A binder for this site on prebacteriocin, from Lactobacillaceae, has a mixed surface to satisfy. On a largely helical face, aromatic and aliphatic side chains that favor burial lie beside acids and amides that need hydrogen-bond partners once water is displaced. The problem is to cover the first kind without stranding the second.

The target sequence, possibly one domain of the protein: MNKSQTAVFNDIDKAYQDDEIQAIPELRDMLLGYAKQLNNNGNDDVIVAKVRSDISKYAILHQYQVPKALHDLYHDLDHKTYYGNTNVVPFIIN

The starting nanobody: DVQLQASGGGSVQAGGSLRLSCVASQNISTFNFVGWYRQVPGSQRERVALIFGDNIDYAGSVEGRFTISRDNAKNSIYLQMNNLKPEDSAVYYCRASRGENYWGQGTQVTVSS

Co-folded model of the target and the binder:
């Protein structure tokens, strides 16, 4: 993995290690899938967009009652969507 | 309830080798995720080497020098560390997951120049 893929992988791994996420099969299986895609030379920008979209869908379906680690992952990946040159403060989705 | 016991740490000179072992109290064949992490005081725990499904991942700093393996018959996870460097000095933790997280207590590795 290159530097940008590694940064995304580390953020996903951090969320995957969270006990609350581990207890939710849908979430842990989703994150494991992204980790596998990155490990197989998946495009990090495409994966970041997919992860953020899937988290948003999950949050909507669960009335924004999501594990803190999933919320943190959503925001951690925001600055990686902008190719590492510019950190845009994400709009808070509450 | 699964317990992980990490061992094999110690002091070694740069260029040396160590082999870490992590023994589980239960059958590890059902774990979808096993790995080694390390932590230096004052820093966050960082990944070193992971096995997940058919995938193996190494941190870039250890690739080509470290080898992770598992032996399900011995309920054990191993980390072979070759060509050790002073920056490899840390407490090494094993981890295993199958819908719950289990962490070993850690084993100290100290590499002197």
């Amino acid at each position: 993995m290159n530097k940008s893929q590694t940064a995304v992988f580390n953020d996903i791994d951090k969320a995957y290690q969270d006990d609350e996420i581990q207890a939710i099969p849908e979430l842990r299986d989703m994150l494991l899938g992204y980790a596998k895609q990155l490990n197989n030379n998946g495009n990090d920008d495409v994966i970041v967009a997919k992860v953020r979209s899937d988290i948003s869908k999950y949050a909507i379906l669960h009335q924004y009652q999501v594990p803190k680690a999933l919320h943190d992952l959503y925001h951690d990946l925001d600055h990686k969507t902008y190719y590492g040159n510019t950190n845009v403060v994400p709009f808070i989705i509450n | 309830d699964v317990q992980l016991q990490a061992s094999g740490g110690g002091s070694v000179q740069a260029g040396g080798s160590l082999r870490l072992s992590c023994v589980a109290s239960q059958n590890i064949s059902t774990f979808n995720f096993v790995g080694w992490y390390r932590q230096v005081p004052g820093s966050q725990r960082e990944r070193v080497a992971l096995i997940f499904g058919d995938n193996i991942d190494y941190a870039g700093s250890v690739e080509g020098r470290f080898t992770i393996s598992r032996d399900n018959a011995k309920n054990s996870i191993y980390l072979q560390m070759n060509n050790l460097k002073p920056e490899d000095s840390a407490v090494y933790y094993c981890r295993a997951s199958r819908g719950e997280n289990y962490w070993g207590q850690g084993t100290q590795v100290t590499v002197s120049s």

All structures and outcomes here are computed predictions, and none has been checked by experiment. Numbering runs sequentially along each chain, with no antibody scheme. Each mutant is compared with its parent, the best design so far.

At the start, the binder's CDR2 residues Leu50, Phe52 and Asp57 gather around target Phe9, and its Phe33 in CDR1 rests on target Tyr16. In CDR3, Arg95 and Asn101 meet target Gln17, while framework Tyr37 and Arg47 hydrogen-bond to target Asp13 and Asn10, respectively.

## Mutant 1: position 52

With F52W, is binding to the target tightened or loosened?

Result: Greatly loosened, by the look of the prediction. The parent's Phe52 lies against target Phe9, Leu32, Ala35, Lys36 and Asn39, but the mutant finds no reliable pose. The larger indole may not fit with the neighboring binder residues as they stand.

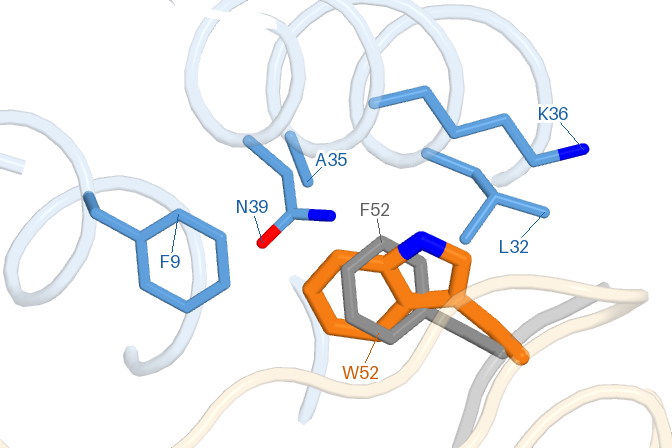
F52W on the parent's pose near target Phe9, Leu32 and Ala35, with the old side chain gray, the new one orange and target residues blue. The close-ups each come from a single predicted structure, whose polar contacts are dashed; the text follows the consensus of the predictions, so the two can differ.

## Mutant 2: position 52

Would you expect F52Y to help this binder engage the target?

Result: No, it should hinder engagement severely. Tyrosine adds only a hydroxyl, yet the modelled docking becomes uncertain. That group may lack a partner in the largely nonpolar patch around target Phe9 and Leu32.

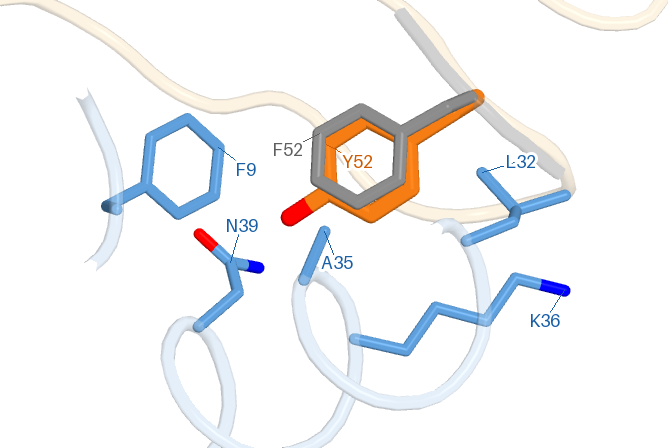
F52Y on the parent's pose, beside target Phe9, Leu32 and Ala35.

## Mutant 3: CDR1 and CDR3

Is the F33L/R95I variant a stronger binder than the parent?

Result: No, it is predicted to be far weaker, with no dependable pose. The binder gives up the ring against target Tyr16 and the long, charged side chain against target Gln17. Either loss could be responsible.

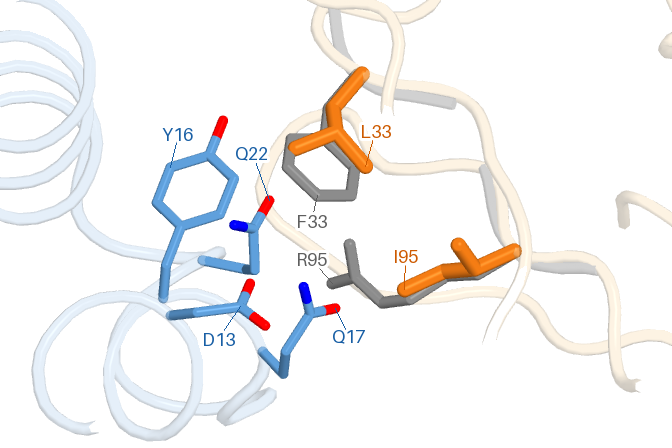
F33L/R95I on the parent's pose, near target Asp13, Tyr16 and Gln17.

## Mutant 4: position 95

Does R95H tighten or loosen binding?

Result: It loosens predicted binding sharply, and the pose is unresolved. Histidine is shorter than arginine and mostly neutral, so it may neither reach target Gln17 nor complement the acids nearby.

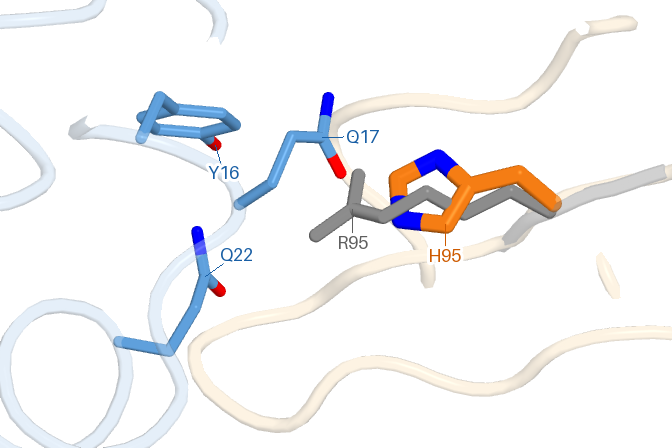
R95H on the parent's pose, near target Tyr16, Gln17 and Gln22.

## Mutant 5: position 33

Should F33P help the binder engage?

Result: No, it is expected to be a major hindrance, and no clear pose emerges. Proline removes the ring that meets target Tyr16. It also restricts the backbone and lacks an amide hydrogen, which may disturb CDR1.

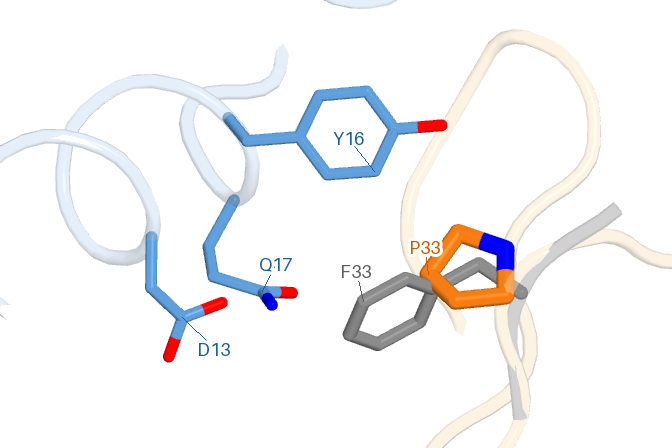
F33P on the parent's pose, near target Asp13, Tyr16 and Gln17.

## Mutant 6: CDR2

Is L50I/F52L/N55H a stronger binder than the parent?

Result: No, far weaker in the prediction, which cannot place it with confidence. The parent's Leu50 and Phe52 both touch target Phe9, while its Asn55 only grazes the target. Losing the broad ring at 52 is a plausible cause, though it is not tested alone.

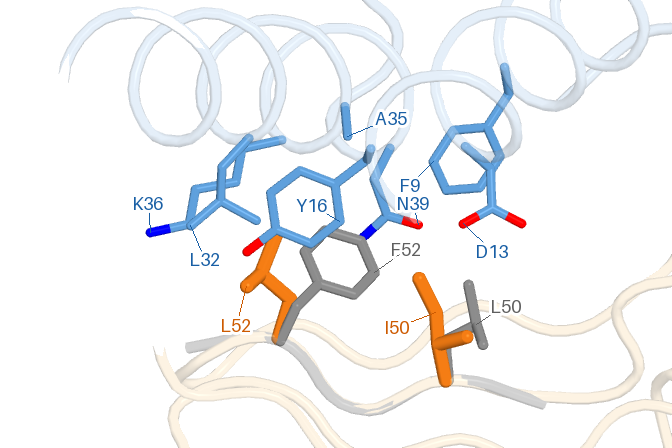
F52L and L50I on the parent's pose, near target Phe9, Leu32 and Ala35.

## Mutant 7: CDR3

With E100R/N101T, is binding tightened or loosened?

Result: Tightened, by the look of the model, and this mutant becomes the parent. The binder's Glu100 only brushes target Gln22, whereas Arg100 lies against target Asp19. Thr101 preserves the contacts with target Gln17 and now bonds to Asp19 through its backbone.

Elsewhere, binder Gly99 gains a backbone hydrogen bond to target Gln22 and binder Phe33 reaches target Leu32, while binder Asp57 leaves target Phe9. A positive charge probably suits this acidic stretch better than a negative one, but the two substitutions cannot be credited separately.

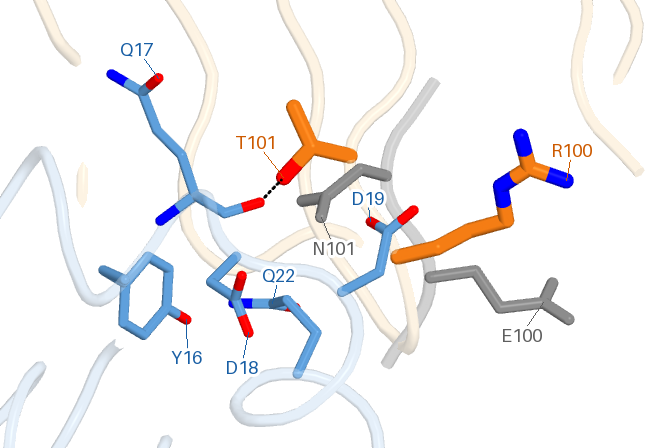
E100R/N101T beside target Gln17, Asp18, Asp19 and Gln22.

## Mutant 8: all three CDRs

Would you expect N32D/F52W/S97D to help engagement?

Result: No, it should hinder it greatly, and the model settles on no pose. The parent's Asn32 touches the nonpolar target Leu32, and its Ser97 skims target Tyr16 and Gln22. New carboxylates may be unwelcome there, although F52W has already fared badly alone.

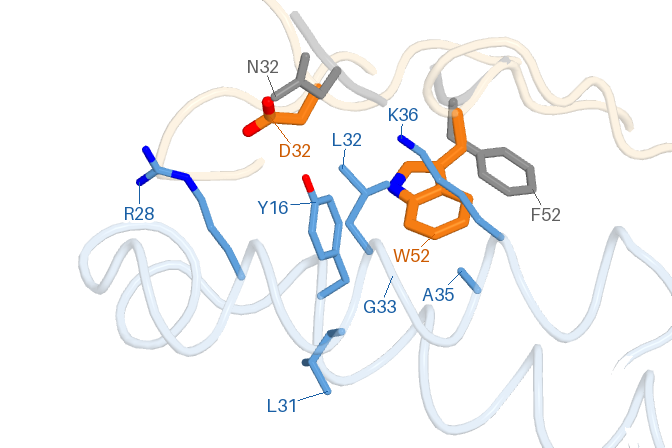
F52W and N32D on the parent's pose, near target Tyr16, Arg28 and Leu32.

## Mutant 9: CDR1 and CDR2

Is the F33G/F52W/D57F variant a stronger binder than the parent?

Result: Yes, it is predicted to be stronger, and all three substitutions are carried forward. The pose shifts. Binder Trp52 covers target Ile12, Asp13, Tyr16, Leu32 and Ala35 and hydrogen-bonds to Asp13, taking over ground held by binder Phe33. Phe57, replacing a marginal aspartate, inherits much of the old Phe52 patch: target Phe9, Ala35, Lys36 and Asn39.

The backbone of binder Gly33 bonds to target Gln17, and binder Asn55 bonds to target Lys36, while the framework hydrogen bonds from Tyr37 and Arg47 disappear. The substitutions appear to cooperate, with glycine making room for the indole and Phe57 filling the place left behind. That would explain the earlier setbacks with tryptophan.

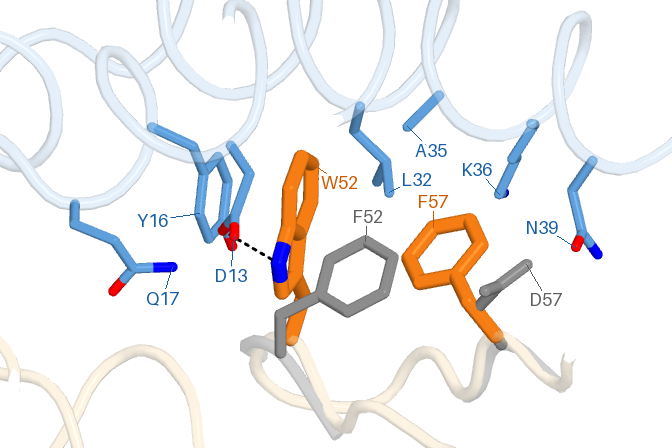
F52W and D57F, with the old binder laid onto the new pose, near target Asp13, Tyr16, Leu32 and Lys36.

## Mutant 10: CDR2

Does L50R/N55Q/F57L tighten or loosen binding?

Result: Predicted binding loosens greatly, leaving no trustworthy pose. In the parent, Leu50 and Phe57 both contact target Phe9, and the mutant makes one charged and the other smaller. Lengthening binder Asn55 may also upset its bond to target Lys36.

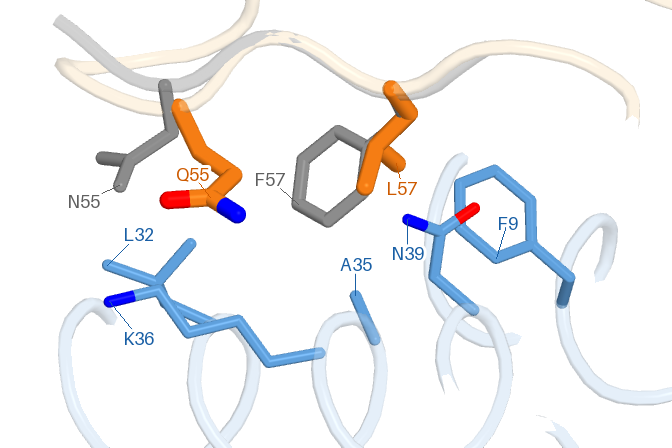
F57L and N55Q on the parent's pose, near target Phe9, Leu32 and Lys36.

## Mutant 11: positions 55 and 57

Should N55V/F57L help the binder engage?

Result: No, it is expected to hinder engagement considerably. Binder Val55 touches target Leu32 and Lys36 but cannot make the asparagine's hydrogen bond. Leu57 keeps target Phe9 and Asn39 but loses Ala35 and Lys36. Nonpolar character alone seems insufficient at this pair of positions.

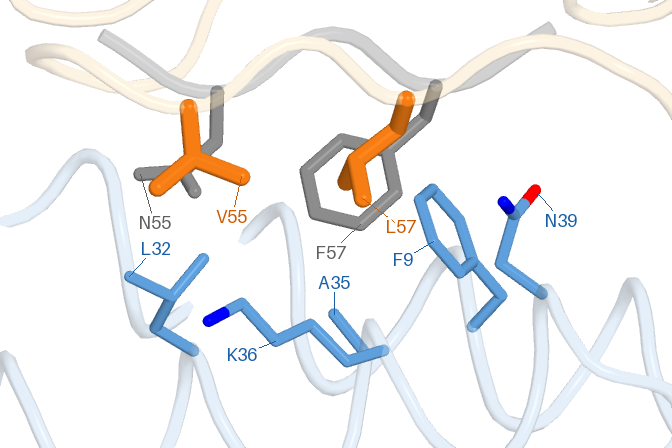
N55V/F57L against target Phe9, Leu32, Lys36 and Asn39.

## Mutant 12: position 52

Is the W52F variant a stronger binder than the parent?

Result: No, it is computed to be far weaker, with an uncertain pose. Phenylalanine cannot donate a hydrogen bond to target Asp13 and offers less surface to Tyr16 and Leu32. This reversion isolates the value of Trp52 once Gly33 and Phe57 accompany it.

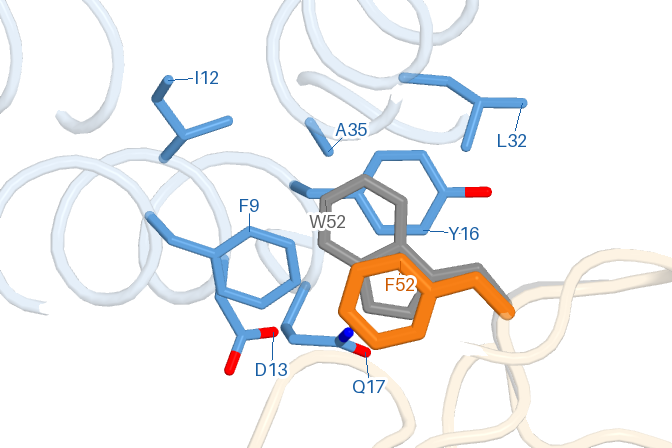
W52F near target Ile12, Asp13, Tyr16 and Leu32.

## Mutant 13: positions 55 and 57

With N55Y/F57Y, is binding tightened or loosened?

Result: Much loosened, according to the prediction. Binder Tyr55 lies on target Leu32, Lys36 and Asn39, but the hydrogen bond to Lys36 is gone. Tyr57 leaves target Phe9, Ala35 and Lys36, touching only Met1 and Asn39. Its hydroxyl, or crowding by the neighboring ring, may push it out.

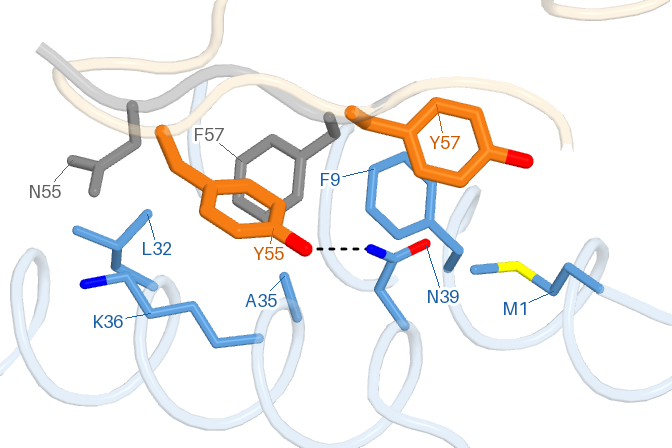
N55Y/F57Y near target Met1, Phe9, Lys36 and Asn39.

## Mutant 14: position 34

Would you expect V34L to help engagement?

Result: Yes, it should help, and Leu34 is kept. Neither side chain touches the target consistently, so contacts do not explain the predicted gain. An effect on packing within the nanobody is one possibility.

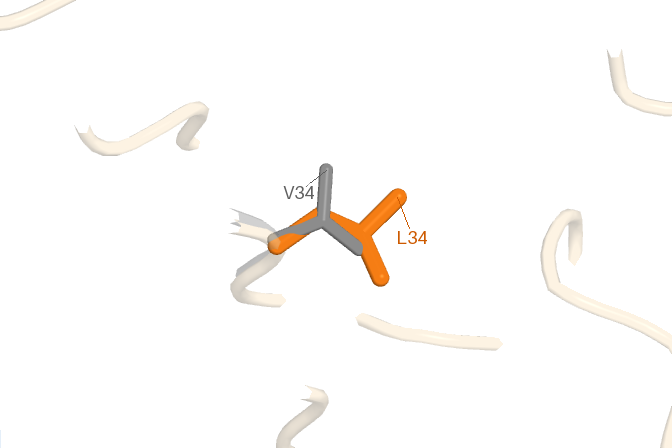
V34L, with no target residue close enough to be drawn.

## Mutant 15: positions 52 and 99

Is W52K/G99D a stronger binder than the parent?

Result: No, far weaker by prediction, and without a credible pose. Lysine could in principle pair with target Asp13, but it lacks the indole's flat surface. Binder Gly99 bonds backbone to backbone with target Gln17, and aspartate there may strain the loop or repel target Asp19.

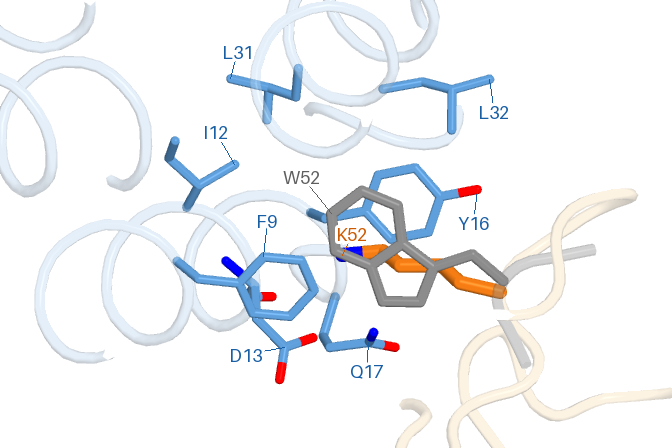
W52K on the parent's pose, near target Asp13, Tyr16 and Leu32.

## Mutant 16: CDR1 and CDR3

Does N32T/G33M/G99L tighten or loosen binding?

Result: It loosens modelled binding greatly. Binder Thr32 hydrogen-bonds to target Tyr16 and Met33 leans on the same ring, but both glycines' backbone bonds to target Gln17 vanish, and Leu99 makes only glancing contact.

The pose shifts, costing binder Trp52 its bond to target Asp13 and binder Asn55 its bond to target Lys36. New contacts, including a restored bond from binder Tyr37 to Asp13, do not compensate. Bulk at the glycine positions may prevent the backbone from approaching closely.

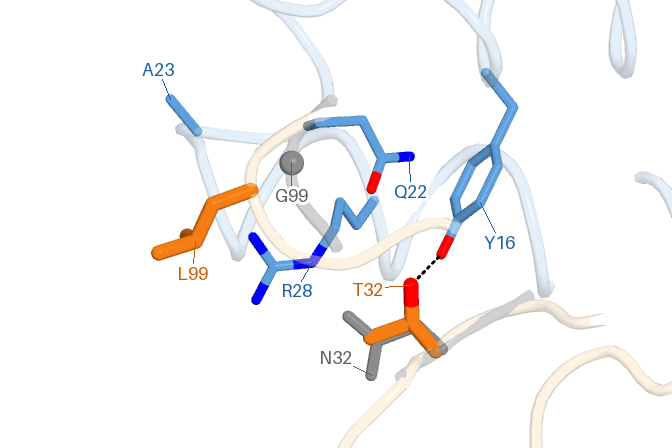
N32T and G99L, with the old binder laid onto the new pose, near target Tyr16, Gln22 and Arg28.

## Mutant 17: position 32

Should N32Y help the binder engage?

Result: Yes, it is expected to help, and this mutant becomes the parent. Binder Asn32 rests only on target Gln22, whereas Tyr32 spans Tyr16, Gln17, Asp19 and Gln22 and hydrogen-bonds to Asp19. A ring tipped with a hydroxyl seems well suited to this partly aromatic, partly polar surface. In CDR3, Ser97 also gains a hydrogen bond to target Gln17, and Arg98 a salt bridge with target Asp19.

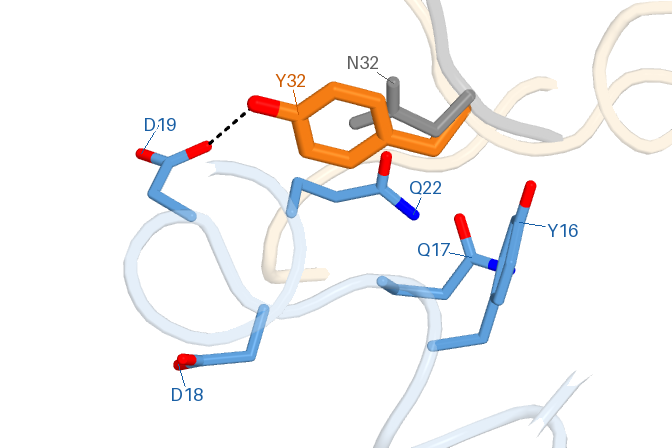
N32Y against target Tyr16, Gln17, Asp19 and Gln22.

## Mutant 18: CDR2

Is the G53D/N55K/F57Y variant a stronger binder than the parent?

Result: No, it is predicted to be far weaker, with no convincing pose. Binder Asp53 puts a charge near target Tyr16, which glycine only skirts. Lys55 replaces a hydrogen-bond partner of target Lys36 with a like charge, and Tyr57 brings a hydroxyl to the patch around target Phe9. Any of these could contribute.

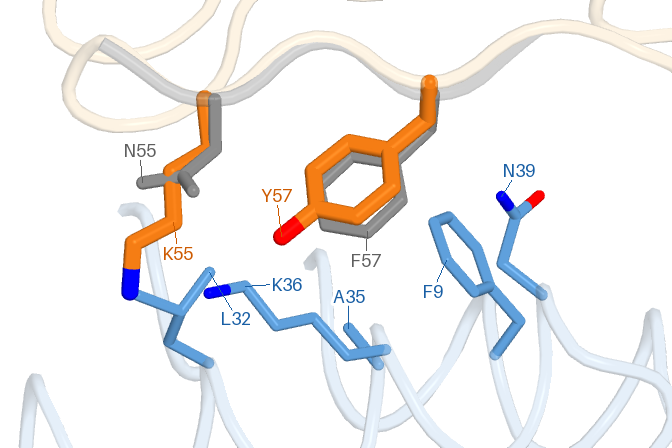
F57Y and N55K on the parent's pose, near target Phe9, Leu32 and Lys36.

## What this target wants

The best design is mutant 17, which carries N32Y/F33G/V34L/F52W/D57F/E100R/N101T. Its modelled interface is confident, and its predicted binding is far better than that of the starting nanobody.

Its sequence: DVQLQASGGGSVQAGGSLRLSCVASQNISTFYGLGWYRQVPGSQRERVALIWGDNIFYAGSVEGRFTISRDNAKNSIYLQMNNLKPEDSAVYYCRASRGRTYWGQGTQVTVSS

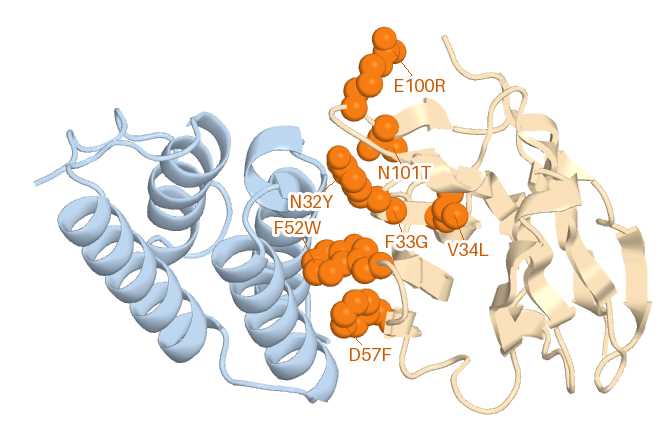
The final complex, with the target pale blue, the binder pale orange and side chains that differ from the start as orange spheres.

The predictions favor three aromatic side chains on the binder, each with its own job. Trp52 covers target Tyr16, Leu32 and Ala35 while bonding to Asp13, and it is favored only in the designs that also carry Gly33 and Phe57. Phe57 covers the patch from target Phe9 to Lys36 and Asn39, with binder Leu50 and Arg47 also meeting Phe9. Tyr32 supplies both a ring and a hydrogen-bond donor near target Asp19.

Around these, the predictions favor small residues and matched polar groups. The binder's Gly33, Gly99 and Ser97 hydrogen-bond to target Gln17, and its Asn55 to target Lys36. Binder Arg95 and Arg98 form salt bridges with target Asp13 and Asp19, respectively. The Arg100/Thr101 pair and Leu34 are also favored, though they are not among the main final contacts.

In this arrangement, the predictions argue against a smaller residue at 52. They also disfavor leucine or tyrosine at 57, replacement of Asn55, bulk at the two glycines and added acids in the loops, although these were tested only in combinations, so the share of each is uncertain.